A protein surface that mixes carboxylates with nonpolar side chains poses an awkward problem of recognition. Covering the nonpolar groups releases ordered water, but covering a carboxylate strips away water that must be replaced by a hydrogen bond or an opposite charge. The site considered here, made of helices and loops on a ferredoxin from Actinomycetes, is such a mixture, and the binder is a nanobody of 115 residues.

Target sequence: MSTAWRIGVDERRCIGTSICAGTAPEHFRLVDGVSTPLADVVAPSEVILAAADSCPVEAITVRDTTDDRLIAPQE

Starting nanobody: QVQLQESGGGLVQAGGSLRLSCAASGSSFSFSALTWYRQAPGKQREWVATMNIYGLTFYASSVEGRFTLSRDNAKNTVYLQMNSLKPEDTAVYYCNLKRRGRKYWGQGTQVTVSS

Folding the sequences together gives this model.
Amino acid sequence: MSTAWRIGVDERRCIGTSICAGTAPEHFRLVDGVSTPLADVVAPSEVILAAADSCPVEAITVRDTTDDRLIAPQE
Amino acid sequence: QVQLQESGGGLVQAGGSLRLSCAASGSSFSFSALTWYRQAPGKQREWVATMNIYGLTFYASSVEGRFTLSRDNAKNTVYLQMNSLKPEDTAVYYCNLKRRGRKYWGQGTQVTVSS
């Protein structure tokens, strides 16, 4: 049994800042100006949270796959 | 609880400079991304600049080359140096800190650039 996270990107919010790819290049790239996860189900990692935290429009979401709890961004 | 206090705003003539400060209390900047936003009257809040947890800086195209982020970890403060100011830079500037998915906002500081 392993914990995993699901990464989502709201394309309508993404403004193409490259922050996520610059922060977490093993997990994100820009595709046509949109931040795109390389894999959408991943092991928990602080660098993934850093990319989500760095997004100025909060386009990146991180959820726990076991209970769908929103890990980032939190209110 | 983390609290953020912006300071350094004011009135300045076009072409002038200001340095904004965002000081955090209740926590350090460790594992934190810090973002400056601004909001002019009647407009939506817009992104200005971000420093990620590694200290890498990113800027909106409208301010790149004129604004510079820096951080003083001993004072738990991030600075936004604003040079070559233009009237369109007039806004309330807000700092925002995100750490491990949680976010915190300051109250804002007014910057007014006269022509």

All structures and changes in binding come from a computer model's assessment of predicted interfaces, not from experiment. Residues are numbered sequentially along each chain, without an antibody numbering scheme.

At the outset, the nanobody's CDR2 and framework residues Y37 and W47 cover a largely uncharged region around the target's I19, T23 and P56. Binder A33, in CDR1, rests on target D53 and S54, while CDR3 faces the target's acidic E46, D53, E58 and E75. Each trial modifies the best design so far, called the incumbent.

The first trial combines Y54S and F58M in CDR2 with G101R in CDR3. Binder Y54 lies against target T23 and V47, F58 against target I19, and the backbone of G101 hydrogen-bonds to target D53 and Q74. Predicted binding is reduced, and the model cannot place the variant with confidence. Removing the aromatic rings may cost nonpolar contact, but the three substitutions cannot be judged separately.

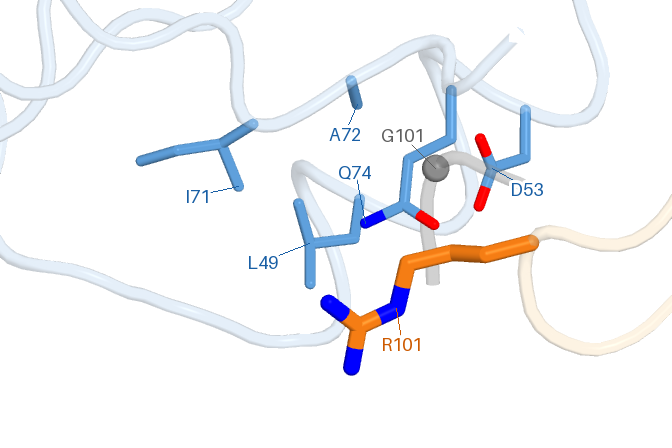
G101R beside target D53, A72 and Q74, with the old side chain in gray, the new in orange and the target's residues in blue. The close-ups each come from a single predicted structure, whose polar contacts are dashed; the discussion ignores those that don't recur across predictions.

The second trial makes G101A alone, adding a methyl group where the binder meets target D53 and Q74 only through its backbone. Predicted binding is essentially unchanged. Alanine keeps those hydrogen bonds and touches target A72 and Q74, so a small side chain appears to fit without adding much. The starting design remains the incumbent.

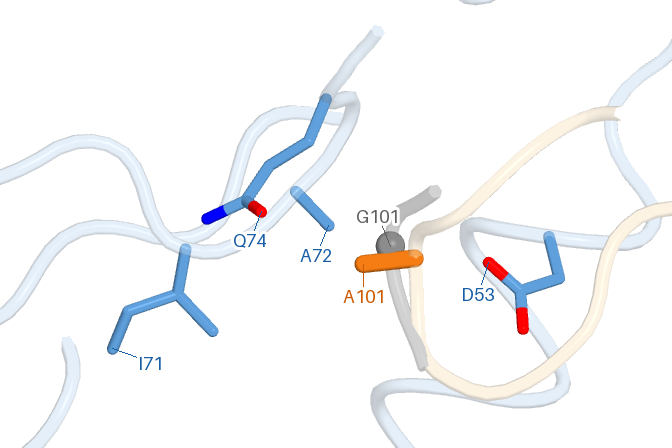
G101A with target D53, I71, A72 and Q74.

In the third trial, G101F at the same backbone contact accompanies T50R in CDR2, where threonine sits against target I19 and S54. The pair is predicted to diminish binding, and no reliable pose emerges. Arginine may be too long and too charged for the threonine's place, although the new phenyl ring could also be responsible.

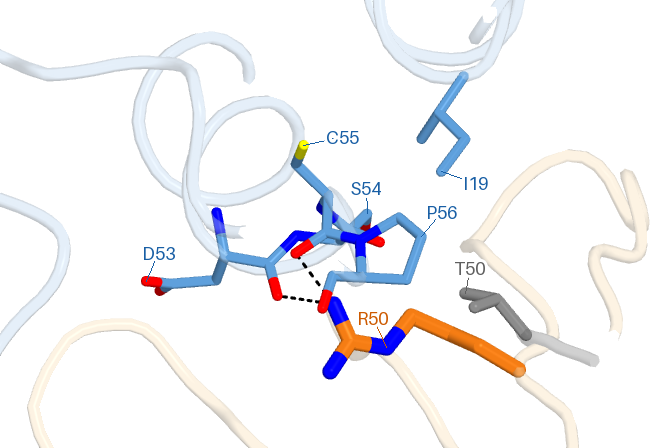
T50R among target I19, D53, S54 and P56.

The fourth trial, G101N, puts a small amide on the residue that bonds to target D53 and Q74. Predicted binding stays about level, and the incumbent stands. Asparagine rests on Q74 but gives up the backbone hydrogen bonds. Elsewhere, binder F58 reaches target S18, while binder A33 slips from target D53 and K98 packs less closely against target E58. The glycine's hydrogen bonds thus seem dispensable in this setting.

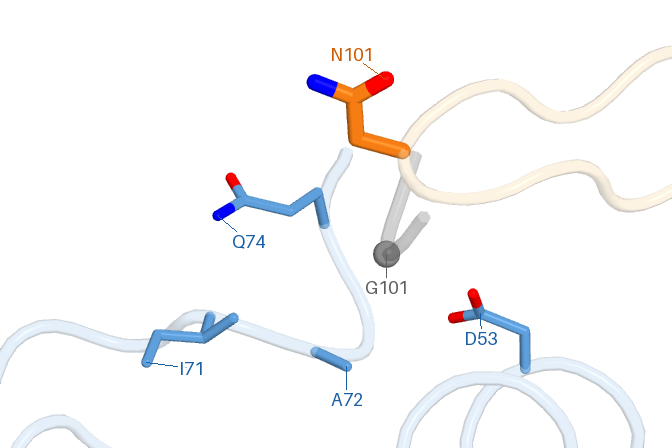
G101N with target D53, A72 and Q74.

The fifth trial alters CDR2 with T50Y, Y54N and L56I. Binder T50 contacts target I19 and S54, Y54 covers target T23 and V47, and L56 only grazes target G22. Predicted binding is reduced, with no trustworthy arrangement of the complex. Crowding at binder position 50 and loss of the ring at 54 are both plausible causes. All the substitutions so far are left behind.

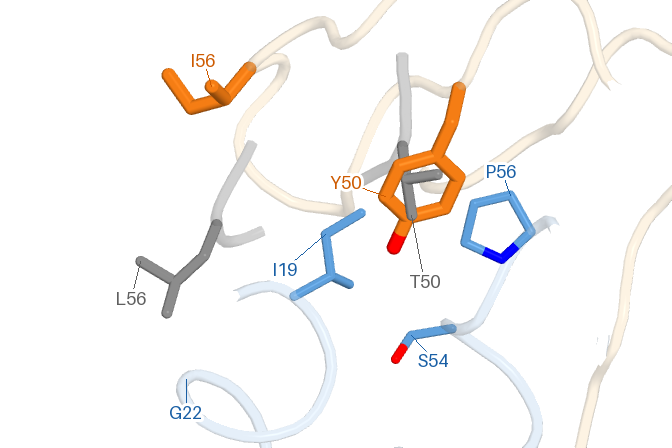
T50Y and L56I near target I19, G22, S54 and P56.

The sixth trial brings together L56M, F58I and G101Q. The old leucine just brushes target G22, the phenylalanine lies on target I19, and the glycine bonds to target D53 and Q74. This combination is predicted to boost binding and becomes the incumbent.

Binder M56 now spreads over target S18, I19 and G22, and binder I58 fits against target T17, I19 and P56. Q101 hydrogen-bonds to target D53 and the backbone of Q74, and touches A72. Binder N52 also gains contact with target I19, although Y37 loses its hold on target P56 and W47 leaves target T17. Fuller enclosure of I19 by aliphatic side chains is a reasonable explanation, but no substitution is isolated here.

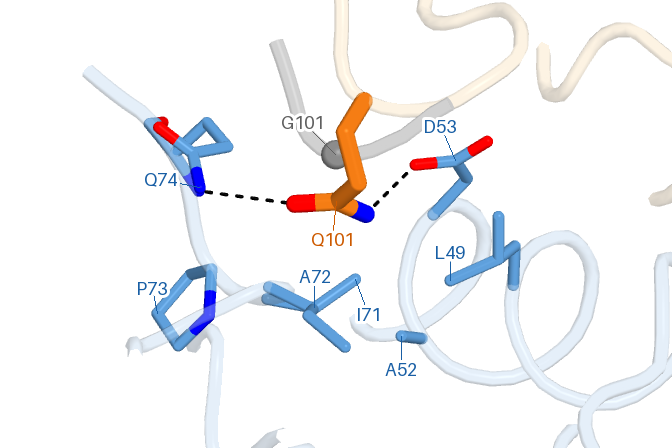
G101Q near target D53, A72, P73 and Q74.

The seventh trial, I58L, exchanges the binder isoleucine that touches target T17, I19 and P56 for its isomer. Predicted binding is reduced. Leucine retains T17 and I19 but misses P56. Since the two side chains have the same size and similar hydrophobicity, shape is the likely cause: isoleucine branches nearer the backbone, apparently where it can meet the proline ring. I58 stays.

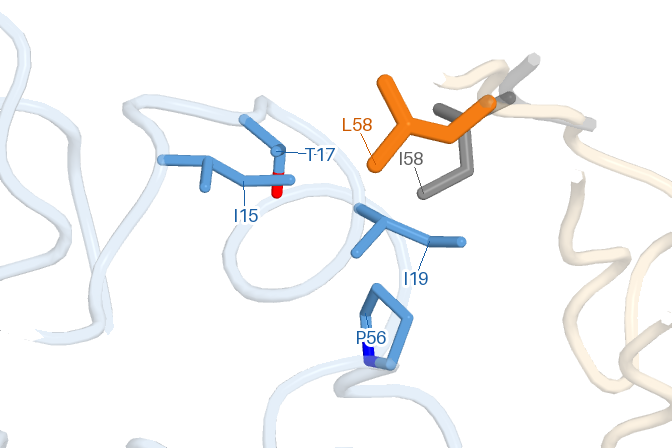
I58L with target I15, T17, I19 and P56.

The eighth trial pairs R99V with the reversion Q101G, both in CDR3. R99 scarcely reaches target D53, whereas Q101 engages target D53, A72 and Q74. Predicted binding is improved, and both substitutions are carried forward.

Valine is as marginal a contact as the arginine was, and glycine resumes its backbone hydrogen bonds. Binder Y37 recovers its bond to the backbone of target P56, W47 returns to target T17, and K98 packs against target E58, while M56 lets go of target S18. The pair may allow the nanobody to seat more favorably. The glutamine's additional contacts are evidently not required.

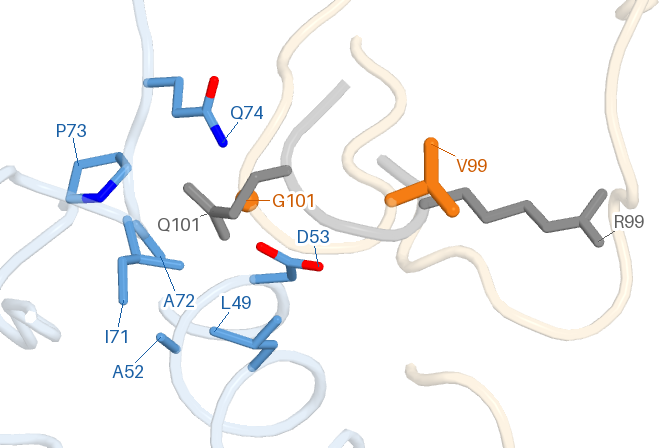
Q101G and R99V with target L49, D53, A72 and Q74.

The ninth trial is K98R, at a CDR3 lysine that lies along target D53 and forms a salt bridge with target E58. Predicted binding is effectively unchanged. Arginine preserves these interactions and adds a hydrogen bond to the backbone of target C55, with small contact shifts elsewhere. Either cation seems able to serve, and the incumbent keeps its lysine.

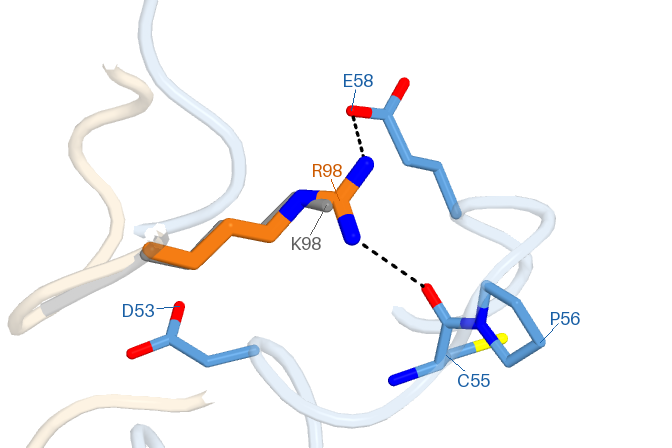
K98R with target D53, C55, P56 and E58.

The tenth trial joins I53V in CDR2 to K98T and K103E in CDR3. Binder I53 rests on target A50, both lysines pair with target E58, and K103 also pairs with target E75. Predicted binding is greatly reduced, and the model finds no convincing pose. Removing one positive charge and reversing another beside these glutamates probably replaces attraction with repulsion, though the valine's share is unknown.

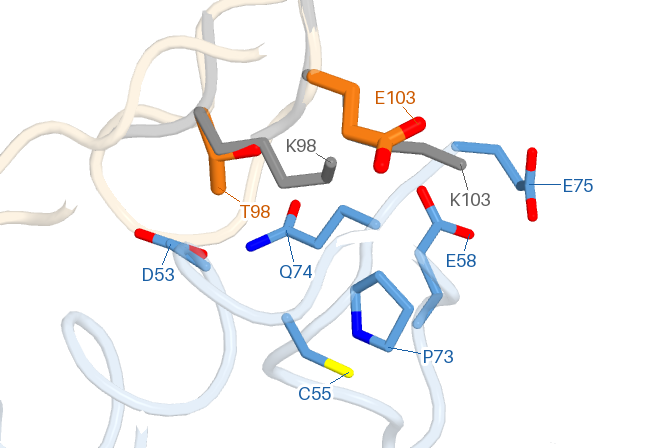
K98T and K103E laid onto the earlier design's pose, near target D53, E58 and E75.

The eleventh trial makes I53F and R100N. The binder's isoleucine touches target A50, and its arginine forms a salt bridge with target E46 and a backbone hydrogen bond to target D53. Together the substitutions are predicted to diminish binding. Phenylalanine finds no lasting contact, and asparagine keeps the backbone bond but trades E46 for target L49. New contacts from binder S32 to target A50 and D53 apparently fail to compensate for the lost packing and ion pair.

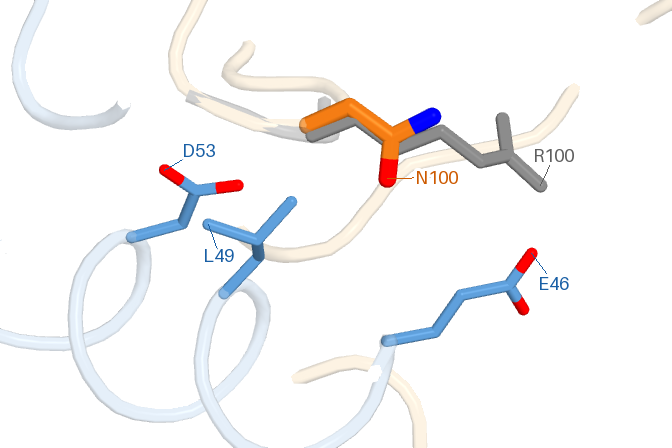
R100N with target E46, L49 and D53.

In the twelfth trial, I58P replaces the binder residue lying across target T17, I19 and P56, and G101R replaces the glycine bonded to target D53 and Q74. The reduction in predicted binding is large. Proline reaches only I19, while arginine leans on Q74 without the backbone bonds or any salt bridge. Binder A33, T50 and I53 lose contacts along the target helix, although S32 and N52 gain hydrogen bonds there. Asparagine at 101 shed the same backbone bonds harmlessly, so poorer packing at 58 or the arginine's bulk is a likelier cause.

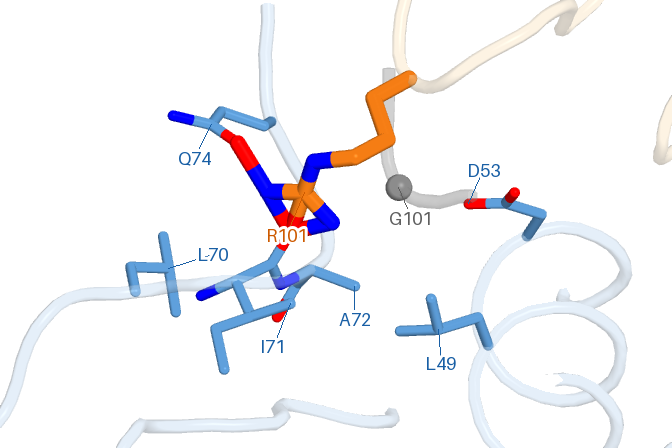
G101R near target D53, I71, A72 and Q74.

The thirteenth trial spans all the CDRs with A33T, T50M and K103H. Binder A33 sits against target D53 and S54, T50 against S54, and K103 between target E58 and E75. Predicted binding is sharply reduced, and the pose becomes uncertain. Larger side chains may crowd the target's S54, and histidine, mostly uncharged at neutral pH, is a poor substitute for lysine in a salt bridge.

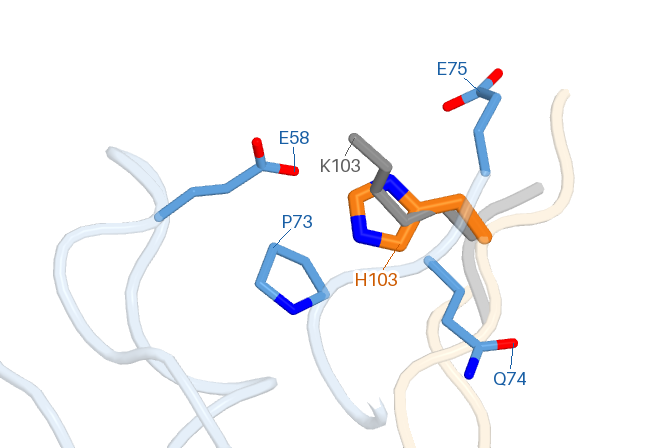
K103H with target E58, Q74 and E75.

The fourteenth trial introduces T50F and R100Y, where the binder's threonine contacts target S54 and its arginine pairs with target E46. These are predicted to diminish binding greatly. F50 touches target I19, S54 and P56, and Y100 lies on target E46 and L49, but the salt bridge is gone. Binder N52 also loses its hydrogen bond to target T23, and A33 parts from target S54. The added bulk may displace neighboring contacts, and a ring resting on a carboxylate does not balance its charge.

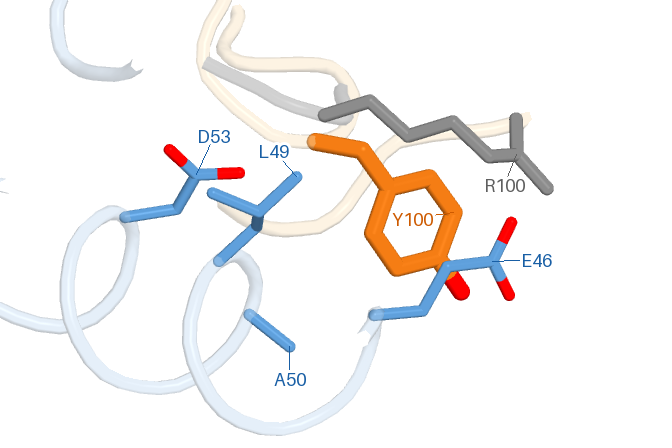
R100Y with target E46, L49, A50 and D53.

The fifteenth trial, F31E, changes a CDR1 phenylalanine that has no consistent contact with the target. Predicted binding is improved, and the variant becomes the incumbent. The glutamate makes no consistent contact either. Binder K103 gains a contact with target Q74 and W47 loses one with target T17, but these shifts do not explain the result.

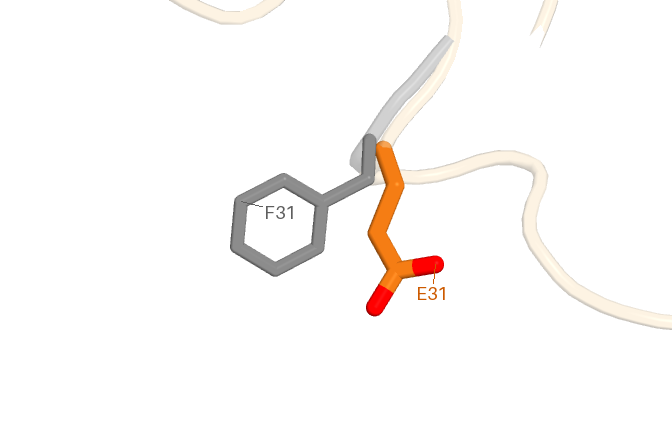
F31E, with no target residue close enough to be drawn.

The sixteenth trial makes K98N and K103T, replacing the binder lysines that pair with target E58 and, in the case of K103, with E75. Predicted binding is greatly reduced, and no dependable pose remains. Both replacements are neutral and nothing else changes, which suggests that losing the lysines' charge and reach is damaging even without an added negative charge.

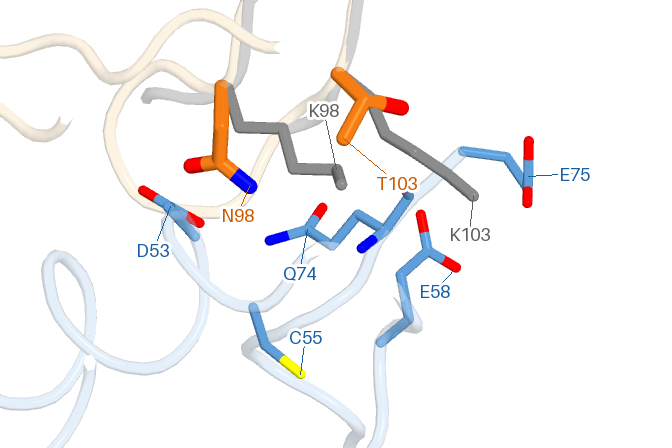
K98N and K103T laid onto the earlier design's pose, near target D53, E58 and E75.

The seventeenth trial combines I53P with K98R. The binder's isoleucine contacts target A50, and its lysine contacts target D53 and pairs with E58. The two are predicted to boost binding, and both are kept. Proline and arginine preserve their predecessors' contacts. Binder W47 regains target T17, T50 regains target I19, and the R100 backbone bonds to target Q74, while K103 loses its contact with Q74. Because K98R alone made little difference on an earlier incumbent, proline may be helping by stiffening CDR2, but it is never tested by itself.

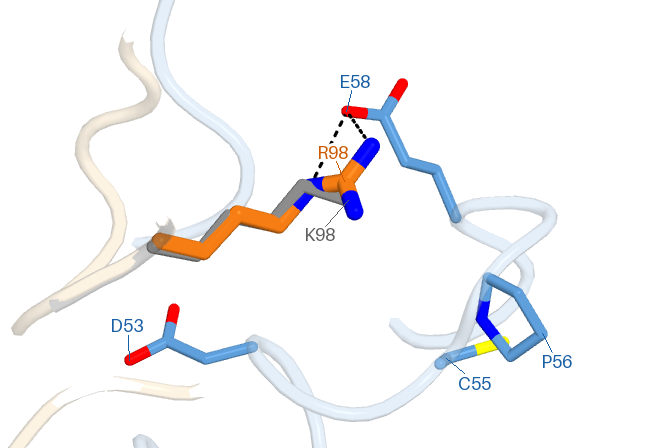
K98R with target D53, C55, P56 and E58.

This variant is the best overall. It differs from the start by F31E, I53P, L56M, F58I, K98R and R99V, its interface is modelled with confidence, and its predicted binding is greatly improved.

Final nanobody: QVQLQESGGGLVQAGGSLRLSCAASGSSFSESALTWYRQAPGKQREWVATMNPYGMTIYASSVEGRFTLSRDNAKNTVYLQMNSLKPEDTAVYYCNLRVRGRKYWGQGTQVTVSS

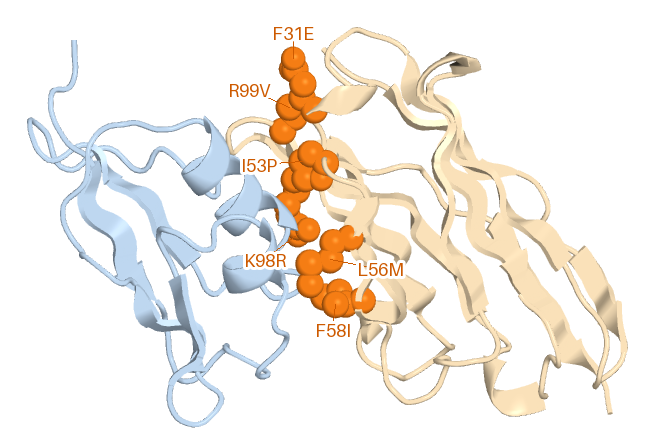
The final complex, with the target in pale blue, the binder in pale orange and the side chains that differ from the start as orange spheres.

The predictions favor a binder that fits closely around the target's I19 and P56 and brings positive charge to its glutamates. On the uncharged side, that means isoleucine at binder position 58, preferred to leucine, with methionine at 56 and support from framework Y37 and W47. In the best design, binder N52 and Y54 attend to target T23, a compact proline at 53 meets target A50, and the small A33 and T50 lie against target S54.

On the acidic side, the predictions favor lysine or arginine at binder position 98 for target E58, lysine at 103 for E58 and E75, and arginine at 100 for E46. Glycine suffices at 101, where alanine and asparagine are also tolerated, and positions 31 and 99 need no firm contact. The changes to avoid are enlarging binder position 50, shrinking Y54, placing arginine or phenylalanine at 101, and removing the positive charges at 98, 100 or 103. Each accompanies weaker predicted binding whenever it is tried, though always alongside other substitutions.